Client: The surface this antibody Fv covers is mostly loops, on the ribonuclease P protein component from Microbacteriaceae.

The target sequence: MLAKANRLVRADDYRRLVRRGHRVATPHAVVYIAHSDDLRSPRFGFIVAKTVGIAADRNLVRRRLKALSFMAMSGVPAGTEIVIRALPGSAQAGWDILRSEIWDVLSGGVTRK

The starting design: VH: QVQLVQSGAEVKKPGSSVKVSCKASGYTFTDRANHWVRQAPGQGLEWIGYIVPDTQETEYNQKFKDKATITADESTNTAYMELSSLRSEDTAVYYCARLSRKSDYWGQGTLVTVSS VL: DIQMTQSPSTLSASVGDRVTITCSASSSNSLIHWYQQKPGKAPKLLIYTASNLRSGVPARFSGSGSGTEFTLTISSLQPDDFATYYCHQILSIPYTFGQGTKVEVK

Backbone model:
Amino acid sequence: MLAKANRLVRADDYRRLVRRGHRVATPHAVVYIAHSDDLRSPRFGFIVAKTVGIAADRNLVRRRLKALSFMAMSGVPAGTEIVIRALPGSAQAGWDILRSEIWDVLSGGVTRK
Amino acid sequence: QVQLVQSGAEVKKPGSSVKVSCKASGYTFTDRANHWVRQAPGQGLEWIGYIVPDTQETEYNQKFKDKATITADESTNTAYMELSSLRSEDTAVYYCARLSRKSDYWGQGTLVTVSS
Amino acid sequence: DIQMTQSPSTLSASVGDRVTITCSASSSNSLIHWYQQKPGKAPKLLIYTASNLRSGVPARFSGSGSGTEFTLTISSLQPDDFATYYCHQILSIPYTFGQGTKVEVK
Repeated sequence: MLAKANRLVRADDYRRLVRRGHRVATPHAVVYIAHSDDLRSPRFGFIVAKTVGIAADRNLVRRRLKALSFMAMSGVPAGTEIVIRALPGSAQAGWDILRSEIWDVLSGGVTRK
Repeated sequence: QVQLVQSGAEVKKPGSSVKVSCKASGYTFTDRANHWVRQAPGQGLEWIGYIVPDTQETEYNQKFKDKATITADESTNTAYMELSSLRSEDTAVYYCARLSRKSDYWGQGTLVTVSS
Repeated sequence: DIQMTQSPSTLSASVGDRVTITCSASSSNSLIHWYQQKPGKAPKLLIYTASNLRSGVPARFSGSGSGTEFTLTISSLQPDDFATYYCHQILSIPYTFGQGTKVEVK
């Protein structure tokens, strides 16, 4: 489970990442990446809006994205901040598709900057 | 102007403990990681861990998990590191630091000497 | 834990020399920092994220590398550059330092 210390919780942080972060879109998610000037363990935020589906669908997607972020964390450098916005269709995509999309972005986008 | 001012040198006997302080000014202390790094005489740098004061989030190098305890007091903008069960190999300069992606700020260092 | 191994441990050089220091990571790491430290002083950041020069650091310093192998180069050594240099990996906890490379006068 993704620890509290590895979560973005402040609305200002979400706004900053969505507005100014490096944006990478996949078929089922949009990933926003920024590098904080503070060297601390990585932090993740999640946006799973009603356009994704009913509450059960949104909870499923949120759990999957948190699990994927936890698994990817050792490959994400200190100071990295990431917001993952789920897109319509993400609840139906399945674990392997979401995993492939998120890991490709995190391995490519994070390590390059 | 960012400053980190550490407490003065300590001479301690084996088996005792010591608490080193690091008072921060010139930046927002509460939402920035405060790191601790040690350097034994004639040796390299070793990363100990950090605290983020507002969340009390700590991360430790496993090597120091049972030796060091890092805390922070938001009301005084001061971080602390306590070293327990001191041994002679704990003799080192201990730095606090604000480590950033593009910049760094270090305290002046605190020499802790452990001798009989 | 990611181990950072620097080479050489000590390097004797003269003013004007080209100096190269290497840092090898035990696993793939694309994000390291380089620090300079003079006796009795705290370390000072020179290079961030392998190849980016910190503001105010002289252009004779450069960093390169990716994966497991990284280098710090001083193109023409100056008197102010006699110091100990450390690499520092910022990929995963613990954020380990290399053991250091002392650059001393020949």

Consultant: The structures and binding effects here all come from computation, not measurement. H: and L: mark the antibody's heavy and light chains, each numbered sequentially, and residues without a prefix are the target's. Each trial builds on the baseline, the best design so far.

Client: What do H:A33Y, H:E59Y, L:L31V and L:S92H together do to affinity?

Consultant: They are predicted to reduce it sharply. H:A33 hydrogen-bonds to D38 through its backbone, and L:L31 rests against P77. Tyrosine may crowd the alanine's site, but the variant cannot be placed reliably, so the cause is uncertain.

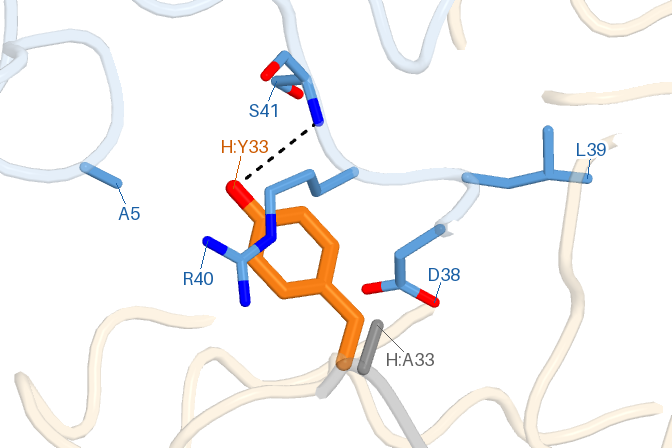
H:A33Y near D38, L39 and R40, with the old side chain gray, the new one orange and target residues blue. Dashes in these pictures mark polar contacts in a single prediction; the text counts only contacts that most of the models share.

Client: H:E57T: good idea or bad idea for binding?

Consultant: Good idea; predicted affinity rises, and this becomes the baseline. Threonine gives up glutamate's salt bridge to R40, keeps contact with A5 and adds K4. The H:D31 salt bridge to R10 also goes, so the gain may reflect a better fit for the short, neutral side chain.

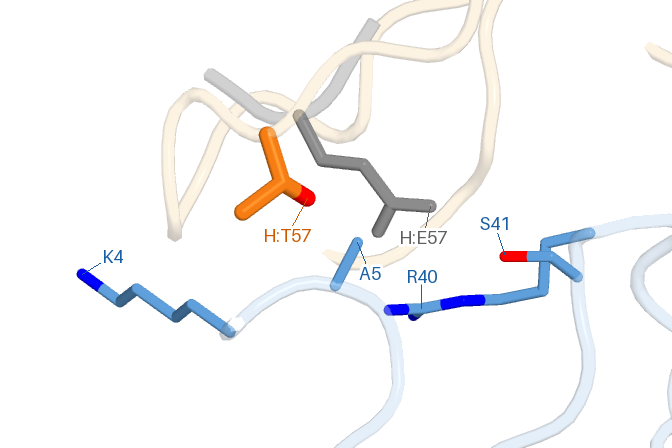
H:E57T with K4, A5, R40 and S41.

Client: Where does the variant with H:D31H, H:Y50R, L:S30T and L:I90L land relative to the baseline?

Consultant: Far below it in predicted binding. H:Y50 lies against R40 and hydrogen-bonds to S41, whereas arginine only grazes them and may be repelled by R40. That could outweigh the new contacts of H:H31 with R40 and L:T30 with T111. L:L90 keeps isoleucine's contacts.

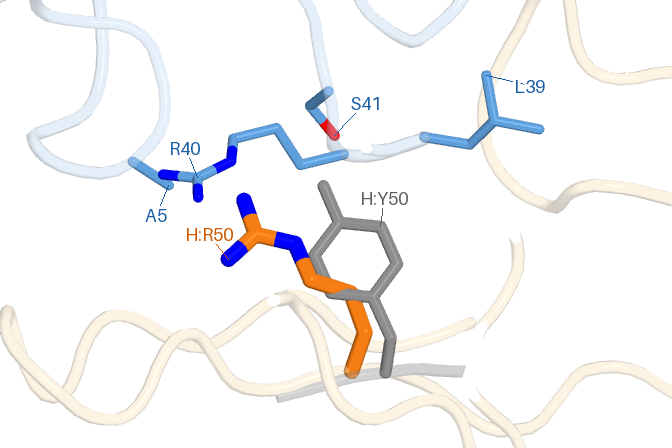
H:Y50R with A5, L39, R40 and S41.

Client: Would H:D54E, H:T57D, H:R101K and L:L91D be worth keeping?

Consultant: No, modelled binding declines. H:D57 gains a salt bridge to K4, but H:K101 loses arginine's packing against H35 and D37, and L:D91 loses leucine's close fit along G75 to P77. The charge pair may not repay the lost packing.

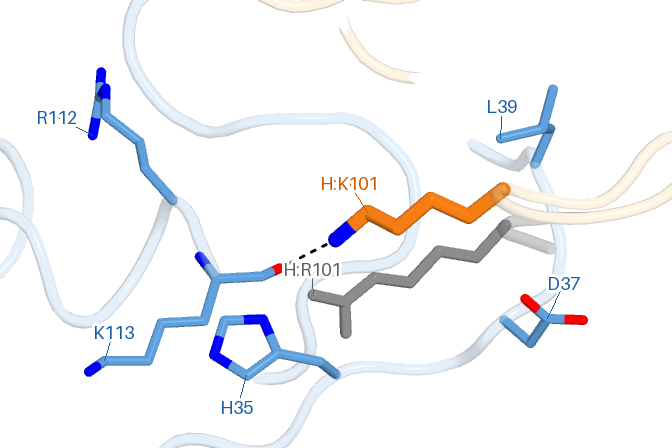
H:R101K with H35, D37 and K113.

Client: Should I expect H:Y50S, H:V52W and L:T49W to leave binding intact, or change it?

Consultant: Expect a large change for the worse. H:Y50 and H:V52 both lie against R40, so shrinking one and enlarging the other may spoil that fit. No dependable structure emerges to check this.

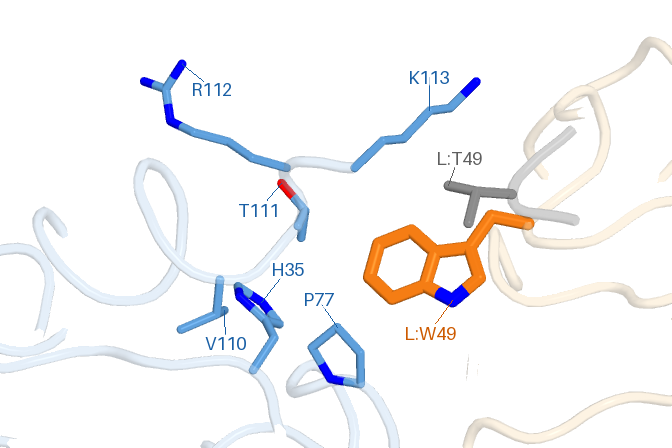
L:T49W with H35, P77 and V110 to K113.

Client: Does binding get worse or better with H:H35P, H:L99R, L:L91Y and L:S92N?

Consultant: Worse, the predictions say. H:H35 and H:L99 both hydrogen-bond to the L39 backbone, and neither replacement does. New bonds from L:Y91 to G75 and L:N92 to S74 apparently cannot compensate.

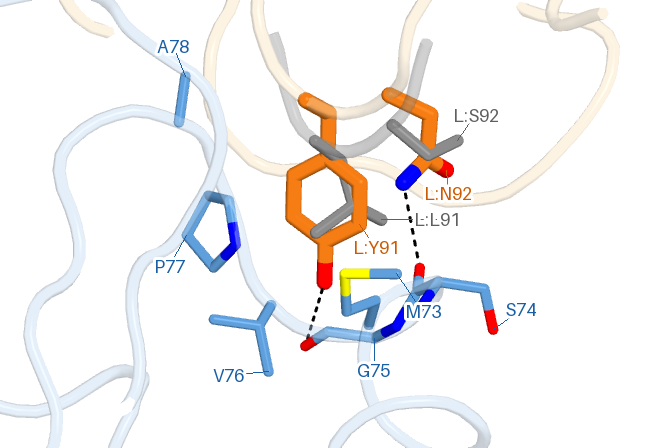
L:L91Y and L:S92N with M73 to A78.

Client: What do H:T55D, H:S100T and L:Y95F do to affinity?

Consultant: They raise predicted affinity, and all enter the baseline. H:D55 forms a salt bridge with R40, where threonine only brushed K4. L:F95 keeps A78 and adds L39, a natural partner for a nonpolar ring. H:T100 stays against D37 but loses serine's hydrogen bond. The trial cannot apportion the credit.

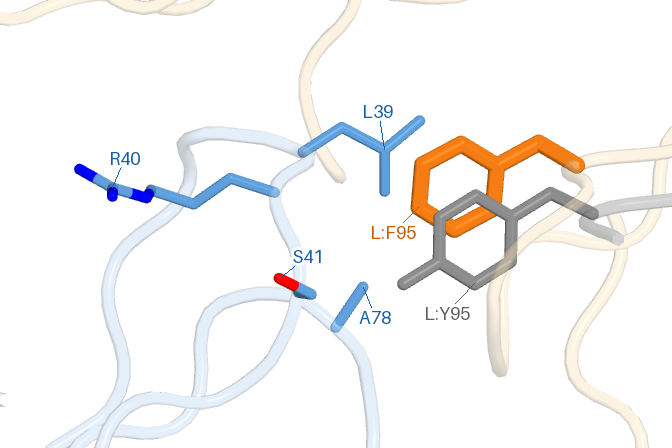
L:Y95F with L39, R40, S41 and A78.

Client: H:D54E: good idea or bad?

Consultant: Neither, really. Predicted binding holds steady, and the baseline stays. Either acid forms a salt bridge with R10.

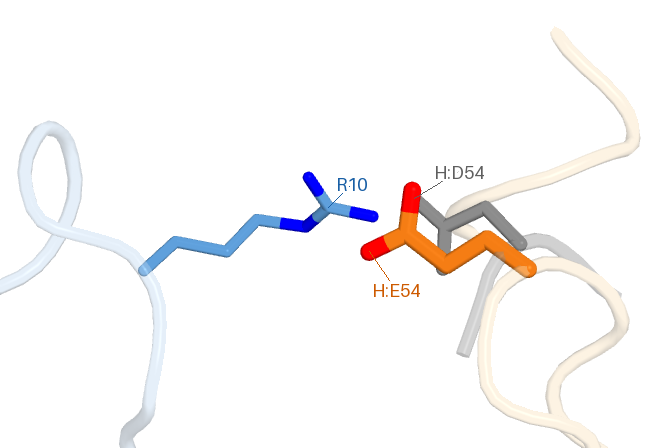
H:D54E with R10.

Client: Where does H:D54I land?

Consultant: On par in computed binding, so it is not adopted. Isoleucine trades the salt bridge for packing against R10, suggesting that the charge is dispensable in this baseline.

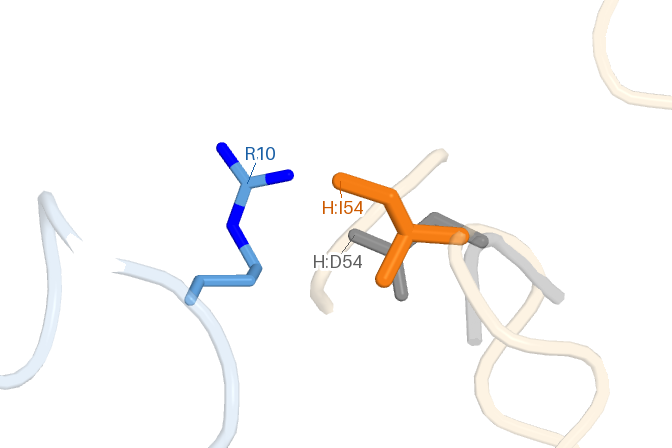
H:D54I with R10.

Client: Would L:I90V be worth keeping?

Consultant: Not especially; predicted binding barely changes, and isoleucine stays. Valine still reaches L39, so the smaller hydrophobic side chain seems sufficient.

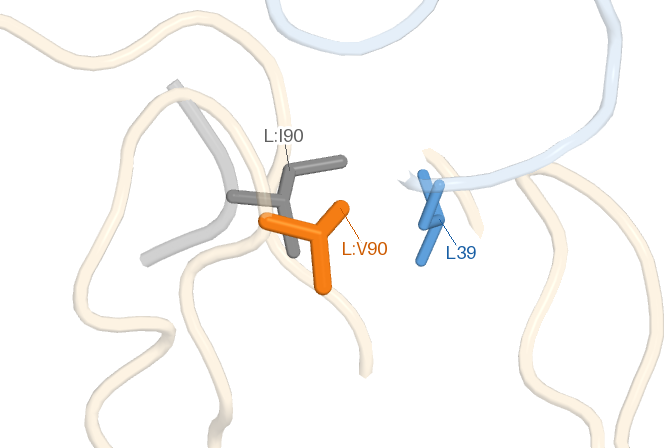
L:I90V with L39.

Client: Should I expect H:V52H, H:K102T, H:D104A and L:L91T to change binding?

Consultant: Yes, for the better by prediction, making this the baseline. H:H52 keeps valine's contact with R40 and adds a hydrogen bond to D38. H:T102 bonds to D37 through backbone and side chain, where lysine hardly reached it. L:T91 preserves the P77 and A78 contacts, and neither residue at H:104 has a steady target partner. The new bonds to the aspartates plausibly help, though no replacement is isolated.

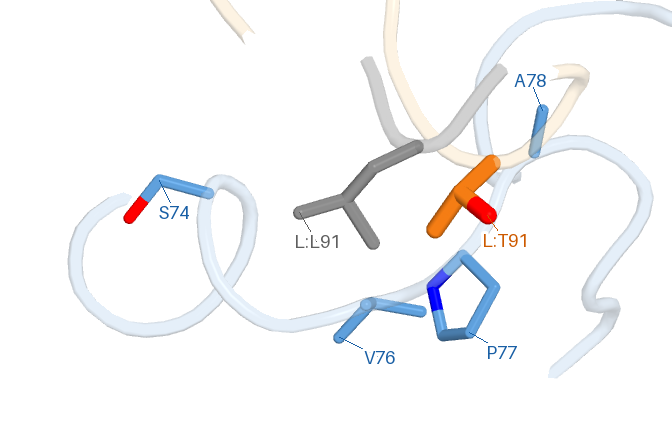
L:L91T with S74, V76, P77 and A78.

Client: Is binding worse or better with H:A33T, H:H52P, H:R101E and L:I93G?

Consultant: Worse, as modelled. H:T33 adds contacts along D38 to R40, but proline loses histidine's bond to D38, and glycine largely lets go of S41. H:E101 keeps a backbone bond to D37 while placing a negative charge beside it, which may also cost.

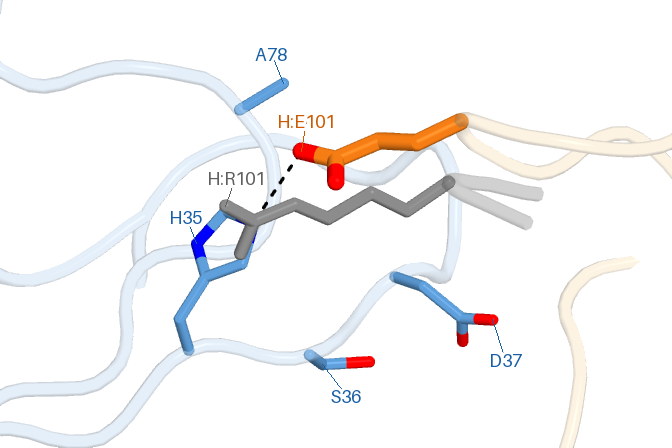
H:R101E with H35, S36, D37 and A78.

Client: What does H:T57F do to affinity?

Consultant: It reduces predicted affinity. The ring contacts K4 and A5 but cannot supply threonine's hydrogen bond to R40. H:Y50 and H:E59 also lose contacts with S41, perhaps disturbed by its bulk.

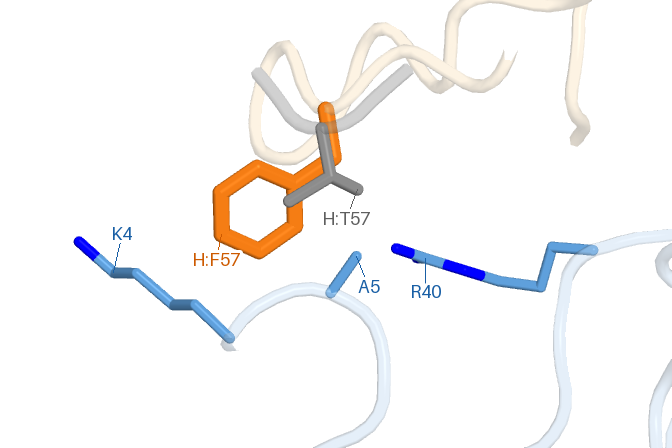
H:T57F with K4, A5 and R40.

Client: H:T57D: good idea or bad?

Consultant: Bad idea; computed binding drops. Aspartate keeps A5 and turns the R40 hydrogen bond into a salt bridge, while H:E59 loses its bond to S41. Both acids pair with R40 yet trail threonine, so this site seems to prefer something small and neutral.

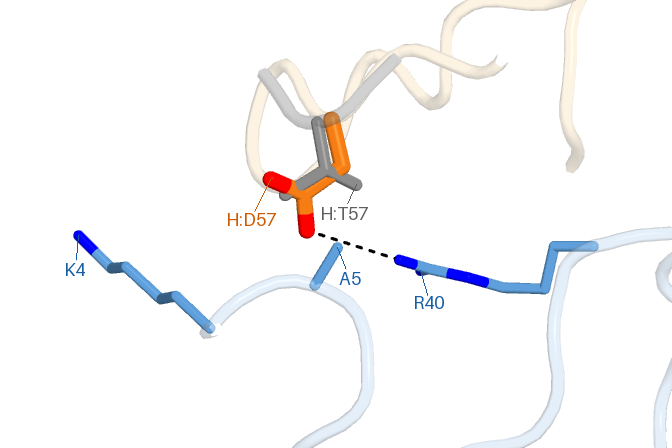
H:T57D with K4, A5 and R40.

Client: Where does H:R32Y land relative to the baseline?

Consultant: On par in the predictions, so arginine stays. Tyrosine keeps the D38 contact and loses the D37 salt bridge. New contacts from H:R101 to H35 and S36 may offset that.

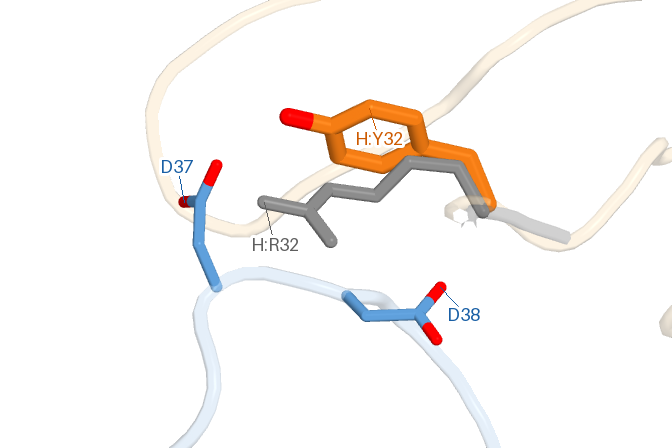
H:R32Y with D37 and D38.

Client: Would H:R32H, H:T100G, L:I32L and L:T91D be worth adopting?

Consultant: Not especially; modelled binding hardly moves, and the baseline stands. L:D91 retains the P77 contact and A78 backbone bond, while L:L32 stays off the interface. H:H32 and H:G100 lose their predecessors' hold on D37. A backbone bond gained between H:L99 and L39 may help, but the contacts do not fully explain the tie.

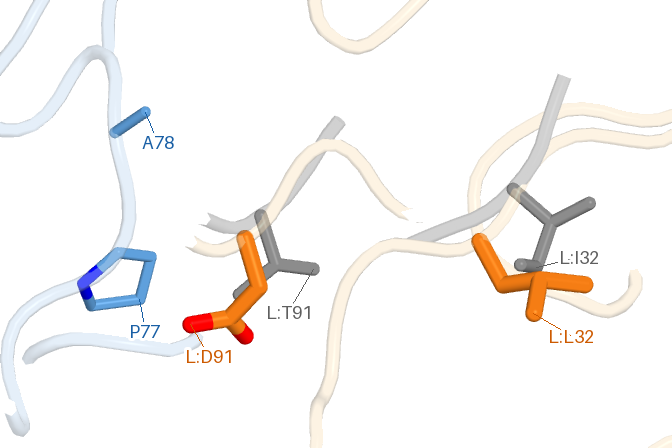
L:T91D and L:I32L with P77 and A78.

Client: Should H:D31Y, H:D55S and H:L99F leave binding intact, or change it?

Consultant: The predicted change is much for the worse. H:F99 gains contact with L39, but H:Y31 only skims the target, and H:S55 loses the R40 salt bridge. The H:T57 bond to R40 and the H:R32 bridge to D37 also disappear, so the damage may be spread across that loop.

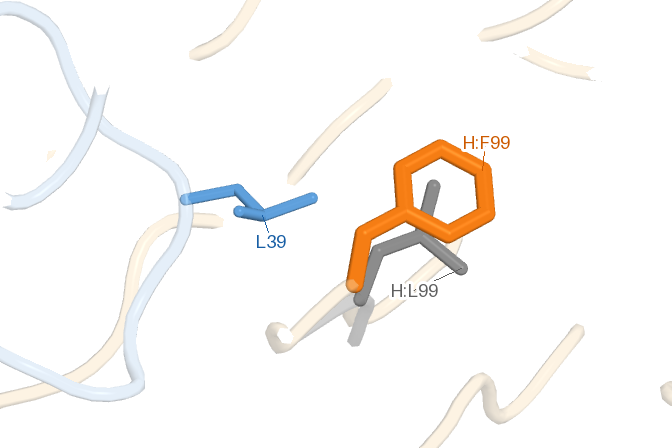
H:L99F with L39.

Client: Does binding get worse or better with L:N29Y?

Consultant: Most likely neither, by prediction, so it is left out. Tyrosine reaches T111 where asparagine has no lasting contact, but that apparently adds little.

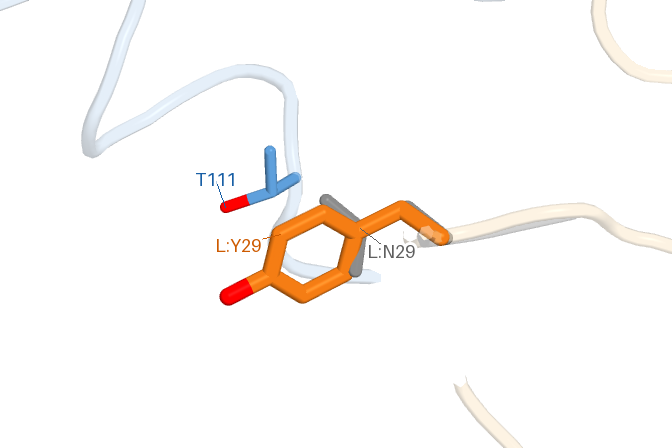
L:N29Y with T111.

Client: Which design comes out best overall?

Consultant: The one carrying H:V52H, H:T55D, H:E57T, H:S100T, H:K102T, H:D104A, L:L91T and L:Y95F. It is predicted to bind far better than the start, with a confidently modelled interface.

Its sequence: VH: QVQLVQSGAEVKKPGSSVKVSCKASGYTFTDRANHWVRQAPGQGLEWIGYIHPDDQTTEYNQKFKDKATITADESTNTAYMELSSLRSEDTAVYYCARLTRTSAYWGQGTLVTVSS VL: DIQMTQSPSTLSASVGDRVTITCSASSSNSLIHWYQQKPGKAPKLLIYTASNLRSGVPARFSGSGSGTEFTLTISSLQPDDFATYYCHQITSIPFTFGQGTKVEVK

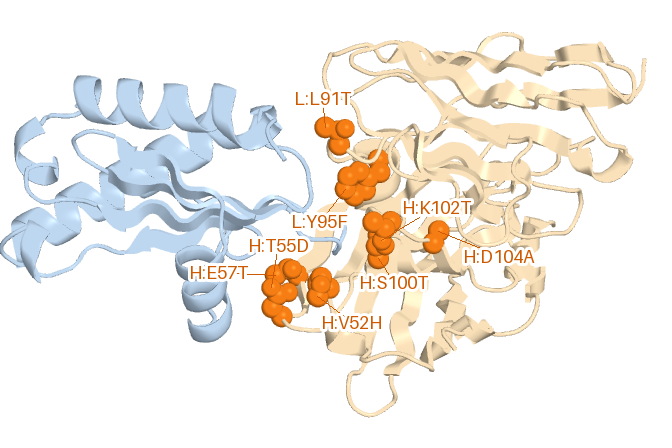
The whole final complex, with the target pale blue, the binder pale orange and side chains that differ from the start as orange spheres.

Client: What does this target want from a binder?

Consultant: The predictions favor a close match to the loop from D37 to S41. Its aspartates take hydrogen bonds from H:H52, H:T100 and H:T102, and from the backbones of H:A33 and H:R101. L39 suits nonpolar side chains at L:90 and L:95, with H:H35 bonding to its backbone. R40 lies against aromatic H:Y50, which also bonds to S41, and pairs with acidic H:D55 and, in the final model, H:D54. Nearby, L:T91 holds P77 and A78.

The clearest single preference is small, neutral threonine at H:57 over an acid or a bulky ring. H:32, H:54 and L:90 tolerate the single replacements tried. More tentatively, since the evidence comes from grouped replacements, the predictions favor keeping H:A33, H:H35, H:Y50, H:D55, H:L99 and H:R101. Avoid trading that network for an extra salt bridge or a peripheral contact, since neither reliably improves predicted binding.